# A helical minibinder against a methyltransferase DNA-binding domain

The target was an Actinomycetes protein containing a methylated-DNA-[protein]-cysteine S-methyltransferase DNA-binding domain. Its site spanned helices and loops, with a glutamate and a histidine on one side and arginines flanking small alanines on the other.

Target sequence: MTDTNTFELPGHAQRVLDIVDQIPSGRVSTYGLIAECLHARTGSGSARLVGQVMSRYGGASPWWRVVRADGTLPRQLRPDALAHYDDESTALVWRNPTKVDLDRAIWDPLTDA

Starting binder, 64 residues: LTPEQRERIRSFRELLSTPEQLETDRRIAADPSESEERRENARWLLEEDRVLRERLERFLASLQ

Here is the predicted structure of the unmutated complex.
Amino acid sequence: MTDTNTFELPGHAQRVLDIVDQIPSGRVSTYGLIAECLHARTGSGSARLVGQVMSRYGGASPWWRVVRADGTLPRQLRPDALAHYDDESTALVWRNPTKVDLDRAIWDPLTDA
Amino acid sequence: LTPEQRERIRSFRELLSTPEQLETDRRIAADPSESEERRENARWLLEEDRVLRERLERFLASLQ
């Protein structure tokens, strides 16, 4: 049964989540790189927009694979992310505070997909 | 410049923060009366913009 209420997922939110779902296990992308991919596909995007989408709609996506340009997560997500990185063997600079090693783990949806 | 290169430059320019967005983010980041969460978010957006500008500079350098 399809939910037909008046609220629908915005088209740009769907596009962001589609990109996030493509990030391979053990790899991460950044809000900025996802924004570049979103812009290439749709004509608009920003890191701010990607951040808003992840905050509101990202819970069912592999949200730990989306990090800031410095390899860190928003503060509220950090406690849960480390187990995911261990499970996926994601390269880290530090475990506490958790920081992903972008030199080893970065995945760019425009060039690596 | 190829059409693809021109479109990539246009894309970078459209992704960059506007002067108004930068001014807002700088003001929030520097304001001790703002919550830590708001200040951290502003610093993050400024850093994302700085990195994007670096990527644009590198792309432009690659076109010579």

The binder's first helix lay against target Glu36 and His39, and its second reached target Arg48. The third crossed target Tyr31, Ala47, Arg68 and Ala69 and also met Glu36.

All structures and outcomes here were computed, and none was confirmed by experiment. Each trial was compared with the best design so far, called the reference, and only favored mutations were carried forward.

## Around target Glu36 and Arg48

Trial 1 put arginine in place of Phe12 and glutamine in place of Leu15, both in helix 1, and was disfavored by the calculation. Arg12 formed a salt bridge with target Glu36, which phenylalanine had only grazed. Gln15 still lay against target Glu36 and His39 but lost leucine's contacts with Ala35 and Gly45, so lost nonpolar packing may have outweighed the new charge pair.

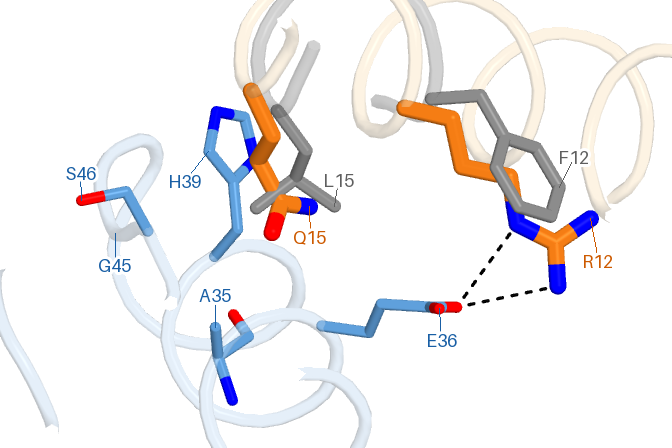
Arg12 and Gln15 near target Ala35, Glu36, His39 and Gly45, with old side chains gray, new ones orange and target residues blue. Dashes in these pictures mark polar contacts in a single prediction; only those that persist from model to model count as bonds in the text.

Trial 2, with glutamate in place of Asp25 in helix 2 and arginine in place of Glu57 in helix 3, was favored and became the reference. Either acid at position 25 paired with target Arg48, and neither residue at 57 touched the target consistently. The contacts did not explain the gain.

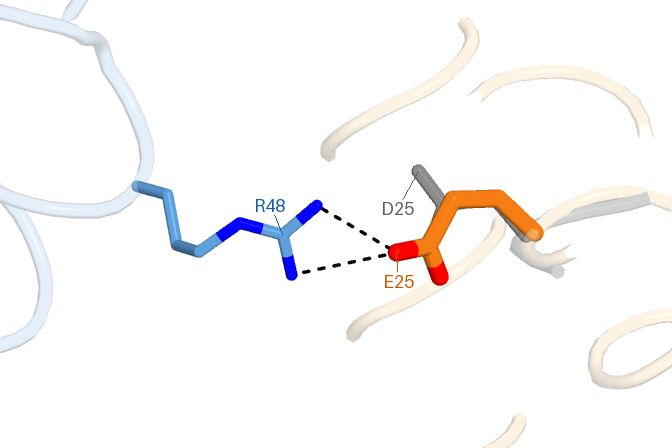
Glutamate in place of Asp25, beside target Arg48.

In trial 3, asparagine in place of Leu15 and glutamate in place of Arg55 were strongly disfavored, and the binder could not be placed reliably. Leu15 had covered target Ala35, Glu36 and His39, while Arg55, on helix 3, had paired with that glutamate. Lost packing, repulsion between acids or both could have been responsible.

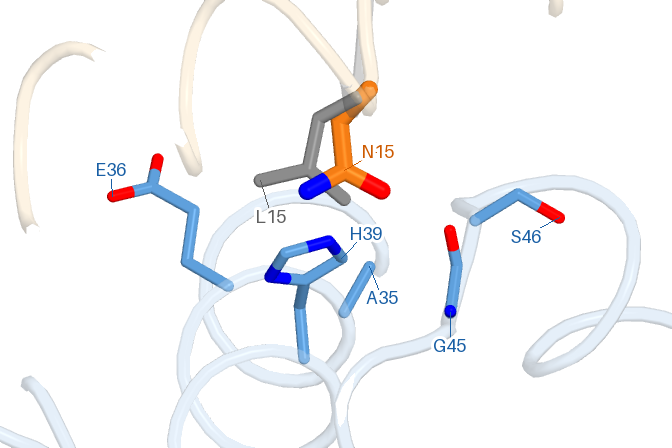
Asparagine in place of Leu15, laid onto the earlier pose near target Ala35, Glu36 and His39.

Trial 4 put glutamate in place of Leu45 in helix 3, and the calculation strongly disfavored it. Leucine had rested against target Arg48. An acid might seem a natural partner for arginine, but no dependable binding geometry emerged, suggesting that nonpolar contact mattered more here.

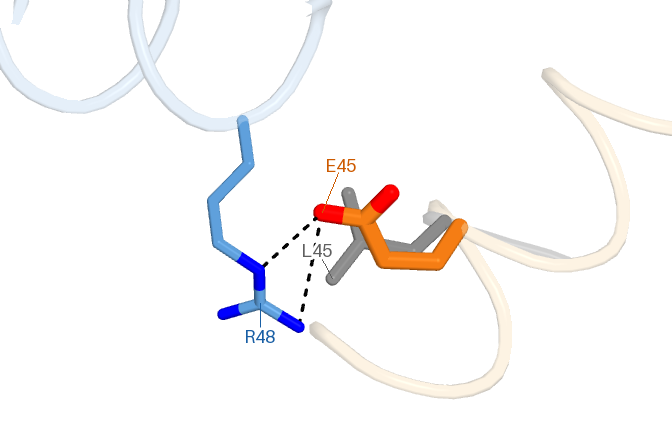
Glutamate in place of Leu45, beside target Arg48.

Glutamate in place of Phe12, in trial 5, was strongly disfavored and left the binder's position uncertain. Although phenylalanine had only brushed target Glu36, an acid there may have repelled it. Removing the ring may also have disturbed the binder's own packing.

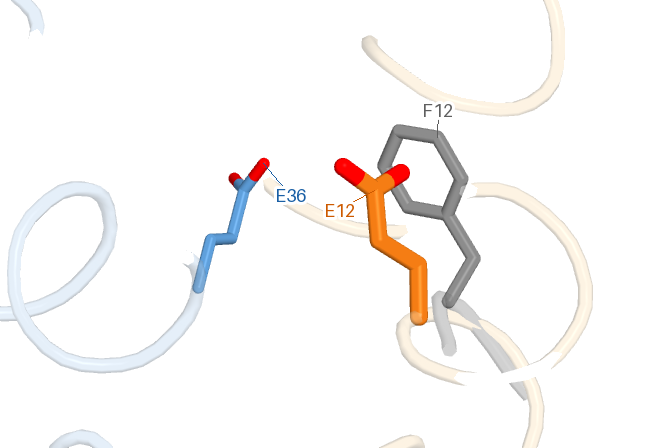
Glutamate in place of Phe12, laid onto the earlier pose beside target Glu36.

Trial 6 put alanine in place of Leu45 and was strongly disfavored, with no reliable arrangement of the complex. Alanine suits a helix and adds no charge, so the likely loss was leucine's bulk against target Arg48. Together with trial 4, this pointed to a need for both size and nonpolar character.

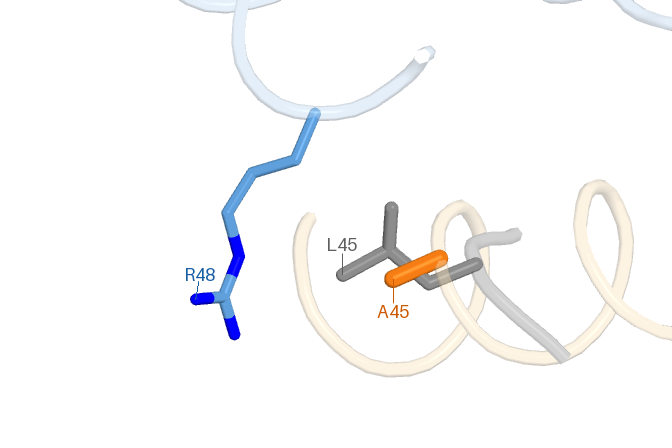
Alanine in place of Leu45, beside target Arg48.

## The target's Arg68 loop and His39 edge

In trial 7, leucine in place of Glu47 in helix 3 was favored by the calculation and entered the reference. The glutamate had made no lasting contact, whereas leucine settled against target Ala69 and Asp70. The gain plausibly came from covering this loop and removing a negative charge near its aspartate.

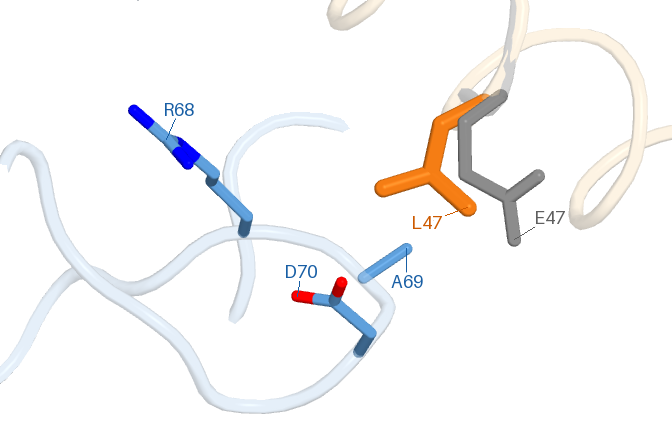
Leucine in place of Glu47, near target Arg68, Ala69 and Asp70.

Trial 8 combined tyrosine in place of Phe12 with arginine in place of Glu14, and was strongly disfavored. Glu14 had leaned on target His39 and hydrogen-bonded to it, while Phe12 had skimmed target Glu36. With no trustworthy pose, the effect of the charge reversal could not be separated from that of the added hydroxyl.

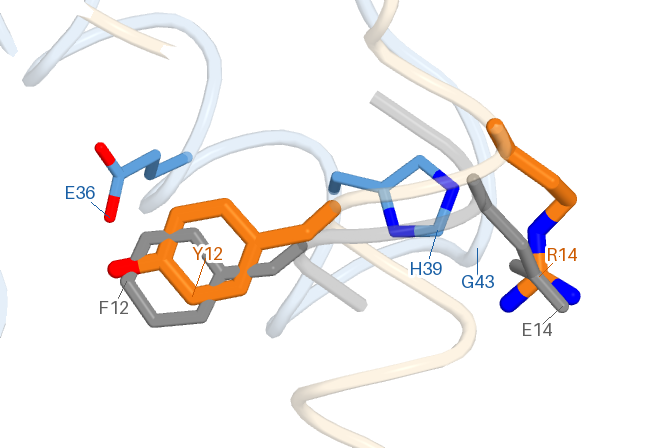
Tyrosine in place of Phe12 and arginine in place of Glu14, near target Glu36, His39 and Gly43.

Trial 9 put valine in place of Trp44, histidine in place of Leu47 and arginine in place of Leu52, a set the calculation strongly disfavored. Trp44 had covered target Tyr31, Ala47 and Arg68, Leu47 had met Ala69 and Asp70, and Leu52 had met Glu36. The binder's placement became uncertain, perhaps because helix 3 lost so much nonpolar surface.

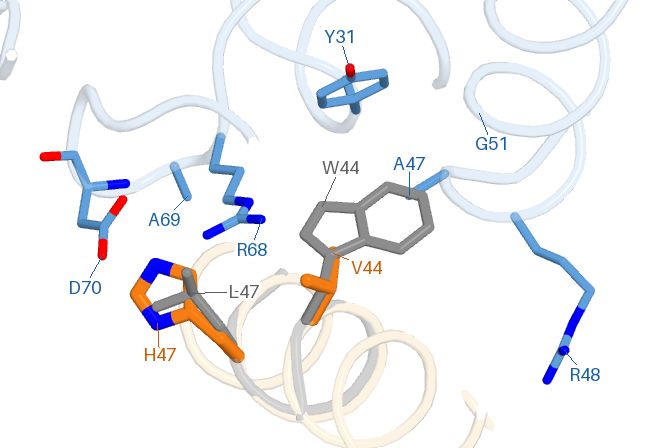
Valine in place of Trp44 and histidine in place of Leu47, laid onto the earlier pose near target Tyr31, Ala47, Arg68 and Asp70.

In trial 10, alanine in place of Ser11, glutamine in place of Glu14 and arginine in place of Trp44 were strongly disfavored. The hydrogen bonds from positions 11 and 14 to target His39 vanished, and the binder docked differently, with Ala11 against target Gly59 and Arg44 against target Leu9. Arginine may have been a poor substitute for a ring beside target Arg68, though its effect was not isolated.

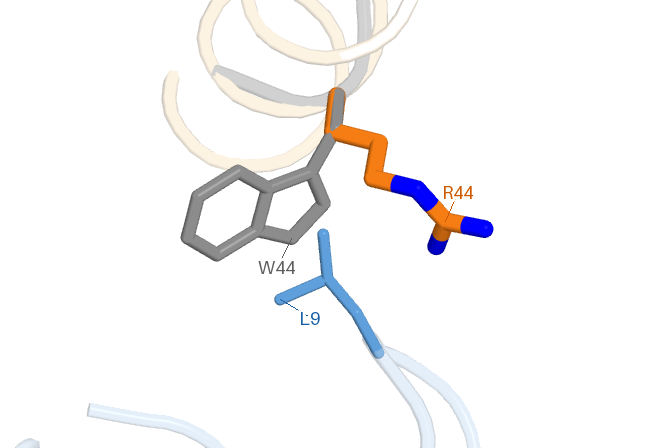
Arginine in place of Trp44 near target Leu9, with the old binder laid onto the new pose.

Trial 11 put aspartate in place of Glu25, phenylalanine in place of Trp44 and alanine in place of Val51; the set was favored and became the reference. Asp25 kept the salt bridge to target Arg48, Phe44 retained tryptophan's contacts with target Tyr31, Ala47 and Arg68, and Ala51 scarcely reached target Ala69, where valine had packed. Binder Glu48 gained contact with target Arg68, while binder Arg55 lost its bridge to target Asp108. Smaller side chains may have let helix 3 seat better, but no single mutation could be credited.

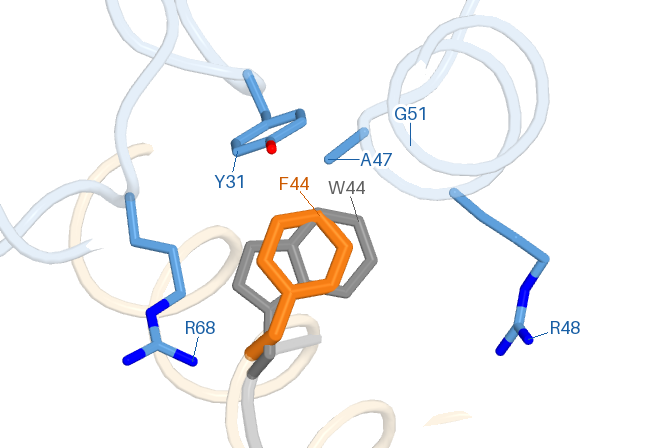
Phenylalanine in place of Trp44, near target Tyr31, Ala47 and Arg68.

## The charged flanks of the site

Phenylalanine in place of Arg8 in helix 1, in trial 12, was strongly disfavored by the calculation. Arginine had formed a salt bridge with target Glu36, which a neutral ring cannot supply. No well-defined complex was predicted, suggesting that this charge pair helped anchor the helix.

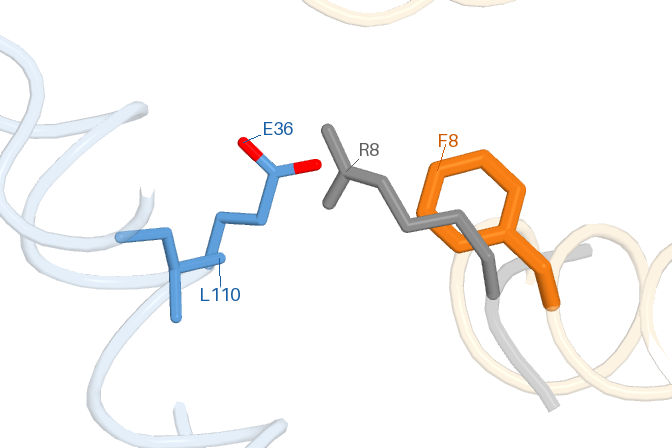
Phenylalanine in place of Arg8, near target Glu36 and Leu110.

Trial 13 put leucine in place of Asn41, aspartate in place of Phe44 and lysine in place of Leu45, and was strongly disfavored. Asn41 had only grazed target Arg48, but the other two had provided nonpolar packing, whose loss probably contributed. The binder shifted, leaving all three positions without steady contact. Binder Asp25 also parted from target Arg48, Leu15 from target Ala35, and Glu48 from target Arg68.

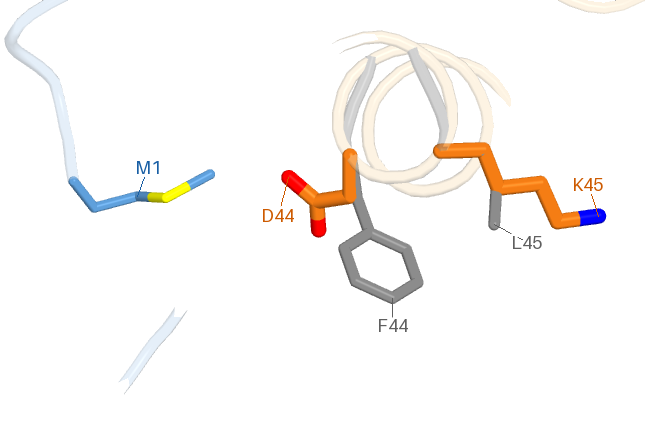
Aspartate in place of Phe44 and lysine in place of Leu45, with target Met1 and the old binder laid onto the new pose.

In trial 14, histidine in place of Arg55 was disfavored. Arginine had lain against target Leu33 and formed a salt bridge with Glu36. Histidine touched and hydrogen-bonded to that glutamate but missed Leu33, so a shorter, mostly neutral side chain appeared to be only a partial substitute.

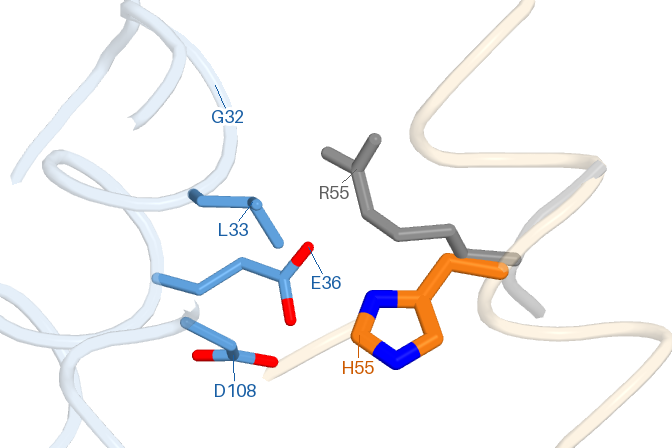
Histidine in place of Arg55, near target Leu33, Glu36 and Asp108.

Trial 15 brought aspartate in place of Glu40, arginine in place of Leu45 and glutamine in place of Leu47, and the calculation disfavored it. Asp40 preserved the bridge to target Arg68, and Gln47 kept the loop contacts while adding a hydrogen bond to target Asp70. Arg45 still packed against target Arg48 but brought like charges together, a plausible cost. Binder Asp25 lost its bridge to that arginine, and Glu48 its contact with target Arg68.

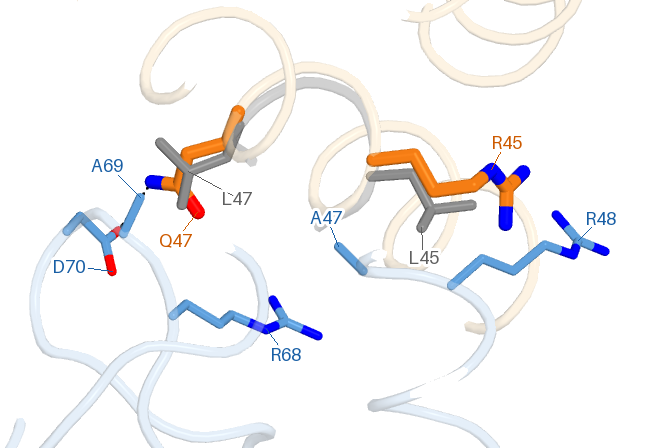
Arginine in place of Leu45 and glutamine in place of Leu47, near target Arg48, Ala69 and Asp70.

Alanine in place of Ser11 and glutamate in place of Arg55, in trial 16, were strongly disfavored and gave no dependable pose. Alanine lacked the hydroxyl that had bonded to target His39, and glutamate reversed a charge facing target Glu36. The result echoed trial 3, although neither trial isolated the reversal.

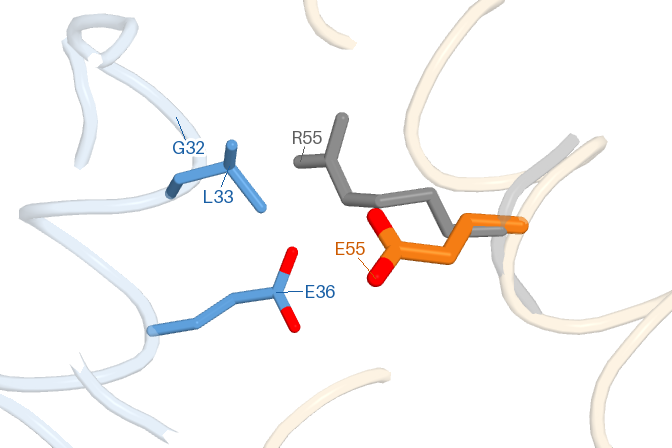
Glutamate in place of Arg55, laid onto the earlier pose near target Gly32, Leu33 and Glu36.

Trial 17 put tyrosine in place of both Ser11 and Phe12, and was strongly disfavored. Tyr11 traded serine's hydrogen bond for packing against target Glu36 and His39, while Tyr12 touched and hydrogen-bonded to that glutamate. Binder Glu14 lost its hold on target His39, and Leu15 exchanged target Ala35 for Ser46. The added bulk may have displaced contacts worth more than those it made.

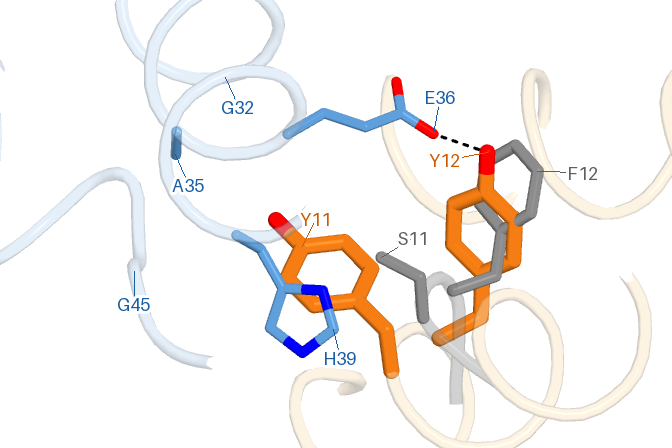
Tyrosine in place of Ser11 and Phe12, near target Ala35, Glu36 and His39.

## The interface as a whole

The best design was that of trial 11, strongly favored by the calculation over the start and with a confidently predicted interface. It differed from the start by Phe44, Leu47, Ala51 and Arg57, position 25 having returned to aspartate.

Final binder: LTPEQRERIRSFRELLSTPEQLETDRRIAADPSESEERRENARFLLLEDRALRERLRRFLASLQ

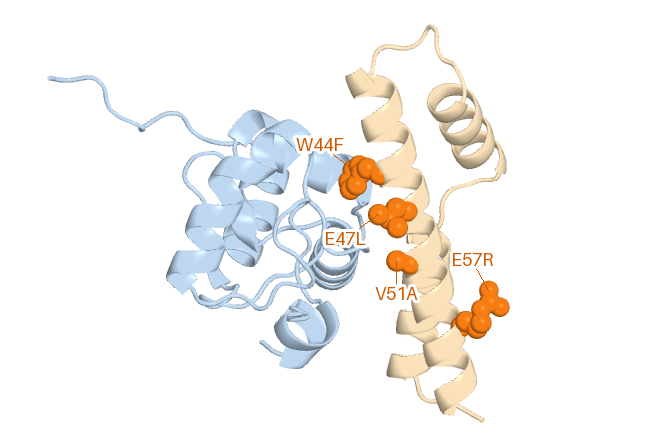
The final complex, with the target pale blue, the binder pale orange and side chains that differ from the start as orange spheres.

The predictions favored a nonpolar center on binder helix 3: an aromatic ring at 44 against target Tyr31, Ala47 and Arg68, leucine at 45 against target Arg48, and leucine at 47 over target Ala69 and Asp70. They also favored arginines at 8 and 55 around target Glu36. Binder Ser11, Glu14 and Leu15 appeared to suit the His39 edge, though each was mutated only in combination.

Binder acids at 25, 36 and 40 paired with target Arg48, Arg75 and Arg68, respectively, and binder Glu48 bonded to the target backbone at Gly32 and Ala69, but no trial removed those charges. The predictions argued against an acid at 12 or 55 near target Glu36, a small or charged residue at 45, and combinations that removed the ring at 44 or introduced tyrosine at 11 or 12.